Editing a minibinder against an ATP-grasp protein

A histidine set among the leucines of a helix marks this site on the target, an ATP-grasp domain-containing protein from Actinomycetes. All structures and binding changes here come from a model's predictions, not from measurement.

Target: MEEFLDGELRTLETLGDGRTLHVLGAFRTELSPPPHFIEERLHLLPAPPPQPHTDQVLAQLRALGVGFGVCHTEYVVQGDRARLIEVNYRAIGDQCDLVLAELLGIPLFEHILRTHLGEPLPDDLGARTDGRVRMEYVMADRAGRLASAPPASVTERDGVRLDYRPLRGIGEEHPLHRTNRDFLGVLRATGTDQARIDAAVARFLAAHRWEIV

Starting binder, 92 residues: RRFRRASPERALEAIESFFGRDFGAGREMVRAGKHEEILRLLKPVIRRFVAMAADNPELLERFDRSMDEMAEEHPEIARELREEFEEARRRQ

Each design edits the reference, meaning the best binder so far.

Design 1. Binder Ala6, in a loop, rests on target Phe68, and Ala14, in helix 1, on target His116. Would changing alanine 6 to isoleucine and alanine 14 to methionine hurt binding? Prediction: Yes, it should hurt. No reliable pose emerges. Either larger side chain may crowd a close fit.

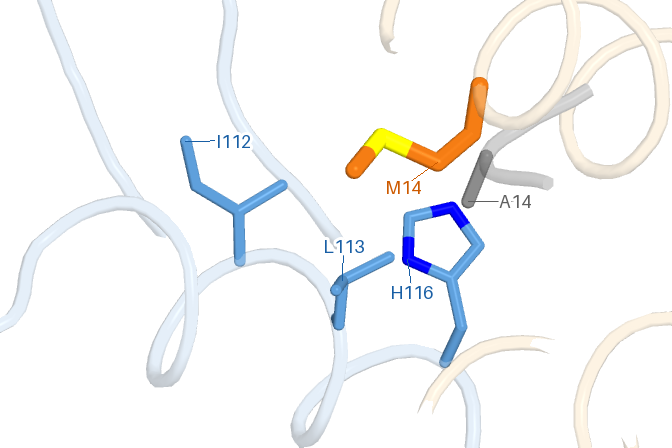
Alanine 14 to methionine near target Ile112, Leu113 and His116, with the old side chain gray, the new orange and the target blue. Only one of the repeated predictions is pictured each time, with dashes for its possible hydrogen bonds; some don't hold up in repeat predictions, and the text doesn't count them.

Design 2. At the binder's tip, Arg1 has no stable contact and Arg2 grazes target Gly65. How does arginine 1 to methionine with arginine 2 to tyrosine stack up against the reference? Prediction: Roughly level. The pose shifts and both new residues only brush the target around Arg62, probably too lightly to matter.

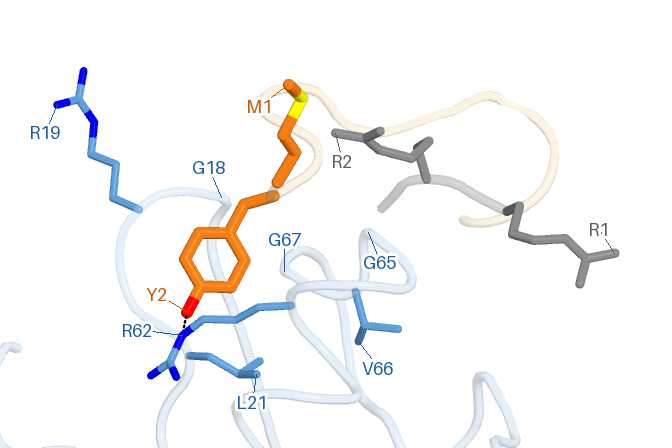
Arginine 1 to methionine and arginine 2 to tyrosine near target Arg62, Gly65 and Val66.

Design 3. Binder loop residue Phe3 makes backbone hydrogen bonds to target Gly65, Gly67 and Phe68, and packs against Val66 and Tyr89. Is phenylalanine 3 to leucine beneficial, detrimental or neutral? Prediction: Detrimental. The model cannot place the binder confidently. Leucine keeps the backbone groups, so side-chain shape presumably matters in this arrangement.

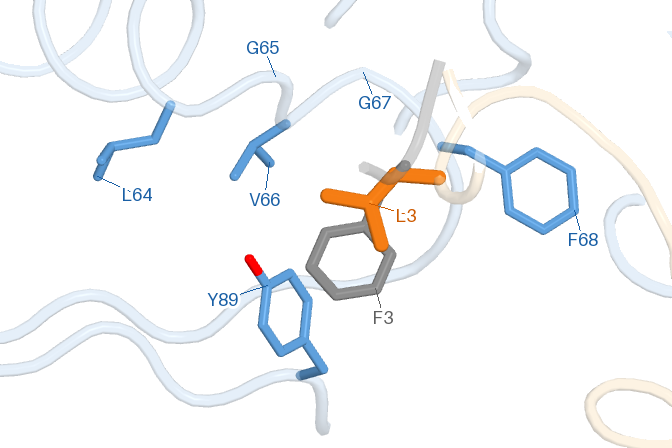
Phenylalanine 3 to leucine near target Val66, Phe68 and Tyr89.

Design 4. Binder Phe3 and Ala6 both contact target Phe68. Would phenylalanine 3 to isoleucine with alanine 6 to glycine outcompete the reference? Prediction: Plausibly not; they look evenly matched. The pose shifts, Ile3 finds no lasting partner, and Gly6 skims target His116 through Gly118. A new hydrogen bond from binder Arg48 to the backbone of target Leu117 may help offset the losses.

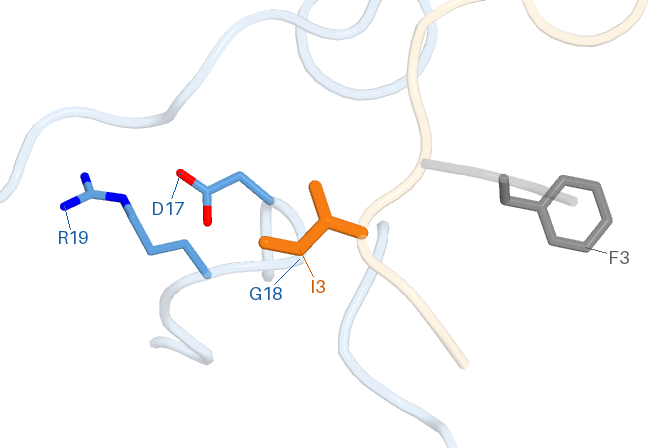
Phenylalanine 3 to isoleucine near target Asp17, Gly18 and Arg19.

Design 5. Binder Phe3 still holds the target loop around Gly67, and Ala14 touches target His116. What follows from phenylalanine 3 to proline with alanine 14 to valine? Prediction: Enhanced binding, making this the reference. Pro3 gives up the backbone bonds but packs against target Phe68, Tyr89 and His116, while Val14 reaches Leu113 as well as His116. Proline may stiffen the loop and valine may fill a small hydrophobic gap; their contributions cannot be separated.

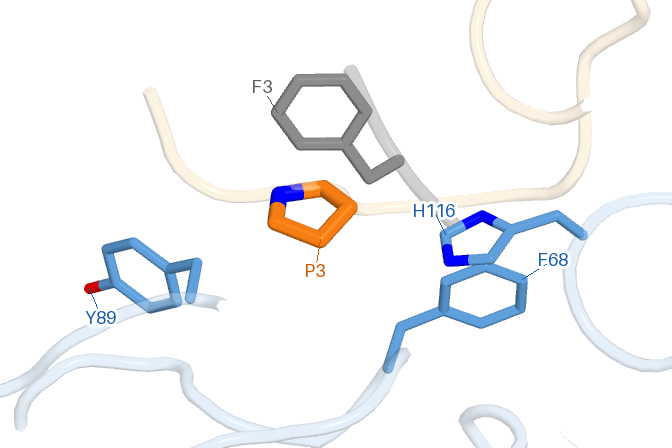
Phenylalanine 3 to proline near target Phe68, Tyr89 and His116.

Design 6. Binder Arg10, in helix 1, grazes target His116, while loop residue Arg21 has no regular partner. Would arginine 10 to glutamate with arginine 21 to glutamate hurt binding? Prediction: Yes, it is expected to. Glu10 loses touch, Glu21 brushes target Arg90, and the shifted pose costs binder Arg2 its contacts with target Leu64, Gly65 and Tyr89. Which charge reversal is responsible is unclear.

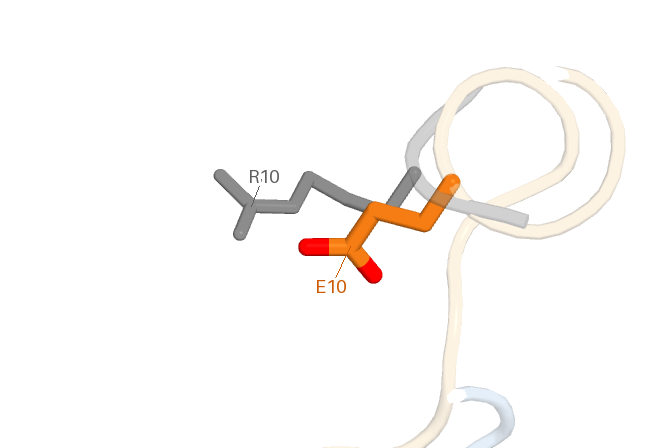
Arginine 10 to glutamate, with no target residue close enough to draw.

Design 7. Binder Arg1 lightly touches target Tyr89. How does arginine 1 to glycine compare with the reference? Prediction: About level. Gly1 keeps that faint contact, suggesting the terminal side chain contributes little.

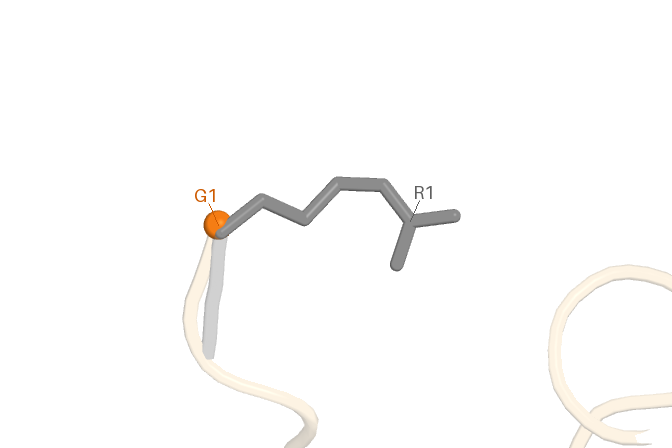
Arginine 1 to glycine, with no target residue close enough to draw.

Design 8. Binder Ala11, in helix 1, sits against target His116 and Leu117, and Met52, in helix 3, against Leu117. Which label fits alanine 11 to glycine with methionine 52 to arginine: beneficial, detrimental or neutral? Prediction: Strongly detrimental. No dependable pose remains. Glycine may loosen the helix, and arginine's charge may suit the leucine surface poorly.

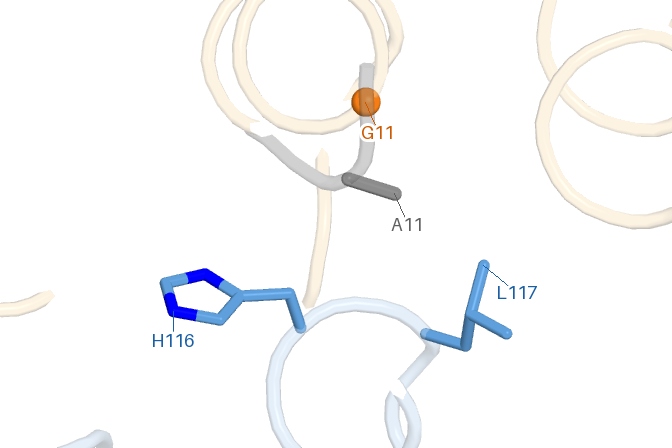
Alanine 11 to glycine near target His116 and Leu117.

Design 9. Binder Arg10 skims target His116, and Ile38, in helix 3, makes no consistent contact. Would arginine 10 to glutamate with isoleucine 38 to leucine outcompete the reference? Prediction: Yes, plausibly, and it becomes the reference. Neither new residue touches the target steadily. Binder Phe18 gains packing on target Leu113, while binder Pro3, Ala6 and Ser7 lose His116. These contacts do not explain the gain, though design 6 suggests Glu10 is no guarantee of one.

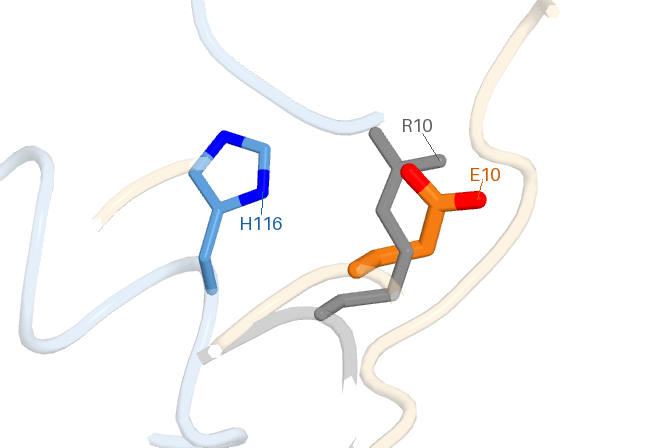
Arginine 10 to glutamate near target His116.

Design 10. Binder loop residue Arg5 brushes target Phe68, and Met52 lies against target Leu117. What does arginine 5 to phenylalanine with methionine 52 to arginine do to binding? Prediction: Greatly reduced binding. The model settles on no convincing pose. Arg52, shared with design 8, is the suspect, though it is never tested alone.

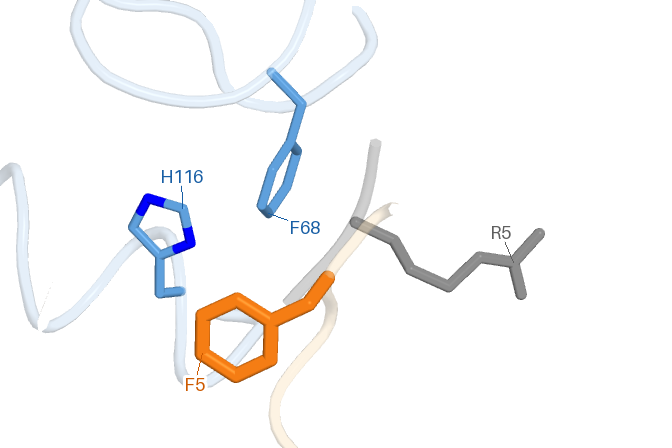
Arginine 5 to phenylalanine near target Phe68 and His116.

Design 11. Binder Arg5 grazes target Phe68, and loop residue Phe23 packs against target Asp94, Gln95 and Leu167. Would arginine 5 to tyrosine with phenylalanine 23 to tyrosine hurt binding? Prediction: Yes, it is likely to. In a shifted pose, Tyr5 meets target Phe68 and Gly118, but Tyr23 retains only Gln95. Its added hydroxyl may fit poorly, or Tyr5 may displace the binder's opening loop.

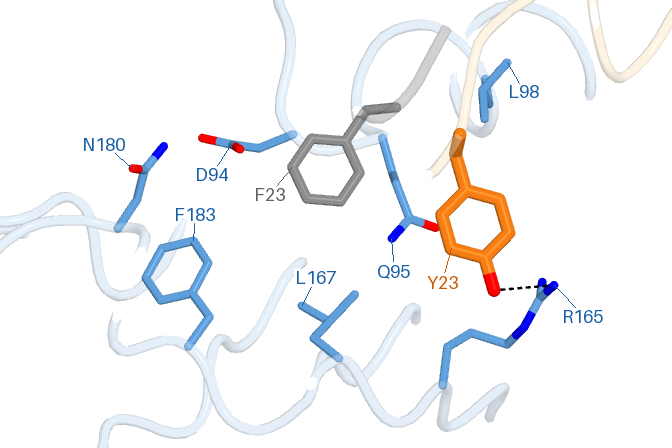
Phenylalanine 23 to tyrosine near target Asp94, Gln95 and Leu167.

Design 12. Binder Met52 touches target Leu117, while Glu80, in helix 5, has no steady partner. Where does methionine 52 to glutamine with glutamate 80 to arginine stand against the reference? Prediction: Far behind it. The pose moves and neither new residue holds a contact. Every design placing a polar residue at 52 fares badly, suggesting a need for hydrophobic character there, although each carries another edit.

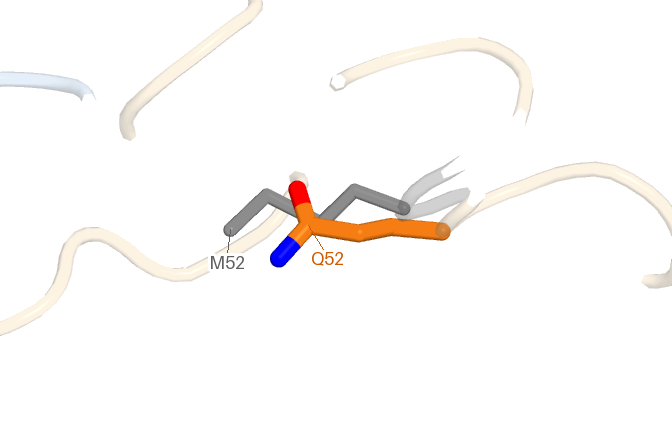
Methionine 52 to glutamine, with no target residue close enough to draw.

Design 13. Binder Pro44, within helix 3, just reaches target Arg114. Is proline 44 to glutamate beneficial, detrimental or neutral? Prediction: Beneficial, and this becomes the reference. Glu44 packs against target Leu117. As the pose shifts, binder Pro3 trades target Phe68 for Pro120, Arg4 gains Phe68, and Ala6 regains His116. Replacing proline may regularize the helix, and glutamate's carbon stem can lie against leucine.

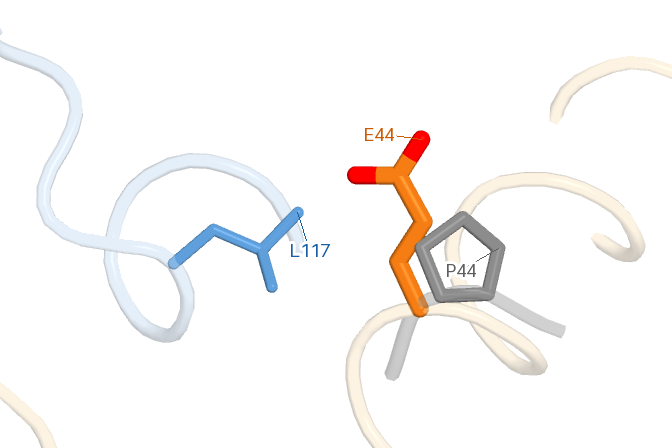
Proline 44 to glutamate near target Leu117.

Design 14. Binder Arg31, in helix 2, sits near the like-charged target Arg165, and Glu44 rests on target Leu117. Would arginine 31 to glutamine with glutamate 44 to valine outcompete the reference? Prediction: No, it would plausibly lose by a wide margin. Gln31 has no stable contact and Val44 keeps Leu117, but the pose shifts and binder Pro3, Glu10 and Glu28 lose packing. Valine's weaker helix preference may contribute, though neither edit is isolated.

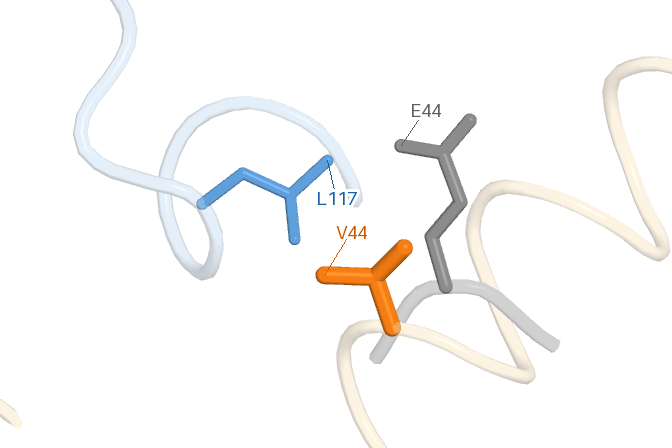
Glutamate 44 to valine near target Leu117.

Design 15. Binder Ala6 now touches both target Phe68 and His116. What is the consequence of alanine 6 to glycine? Prediction: Sharply reduced binding. Gly6 loses both contacts, and binder Pro3 and Arg4 lose packing as the pose moves. The methyl group probably steadies the loop in this arrangement. Design 4 tolerates the same edit, but with a different pose and Ile3 alongside.

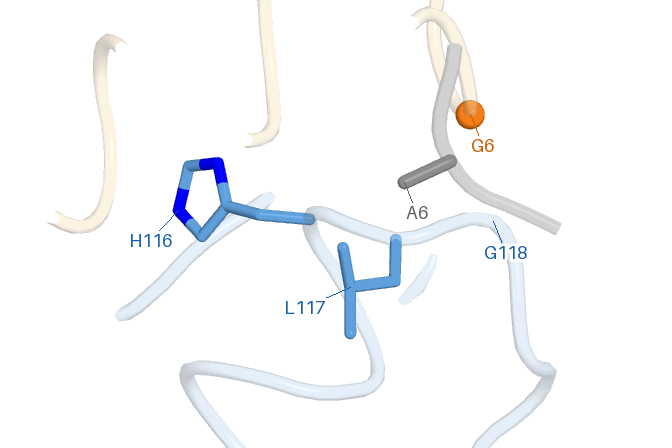
Alanine 6 to glycine near target His116, Leu117 and Gly118.

The best overall is design 13, which carries Pro3, Glu10, Val14, Leu38 and Glu44. It has a confidently modelled interface and is predicted to bind far better than the start.

Final binder: RRPRRASPEEALEVIESFFGRDFGAGREMVRAGKHEELLRLLKEVIRRFVAMAADNPELLERFDRSMDEMAEEHPEIARELREEFEEARRRQ

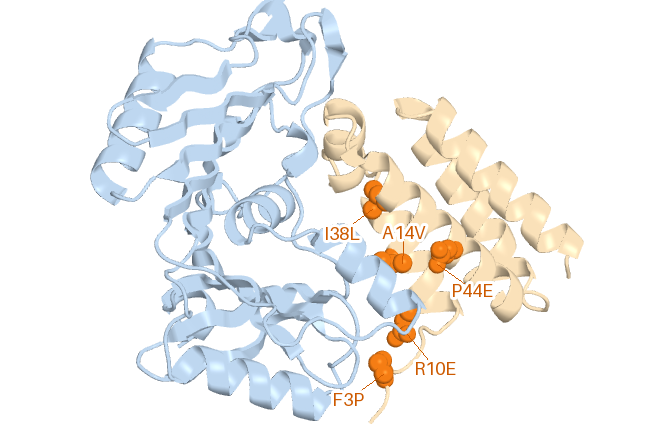
The final complex, with the target pale blue, the binder pale orange and side chains differing from the start as orange spheres.

The predictions favor hydrophobic cover for target Phe109, Leu113 and Leu117, supplied by binder Phe18, Ala25, Met29, Leu38, Leu41, Leu42 and Val45. Near target His116 they favor compact side chains, Ala6 and Val14, with Pro3 leading the loop. At binder position 44, glutamate is preferred to proline. Around the rim, binder Glu28 and Glu37 form salt bridges with target Arg165 and Arg114, and binder Arg48 hydrogen-bonds to the backbone of target Leu117, though none of these is tested by an edit.

The predictions argue most clearly against glycine at binder position 6 in the final pose, and against leucine at 3 in the starting one. Paired edits also caution against extra bulk at 6 and 14, glycine at 11, and polar replacements for Met52, even though it is not among the final contacts.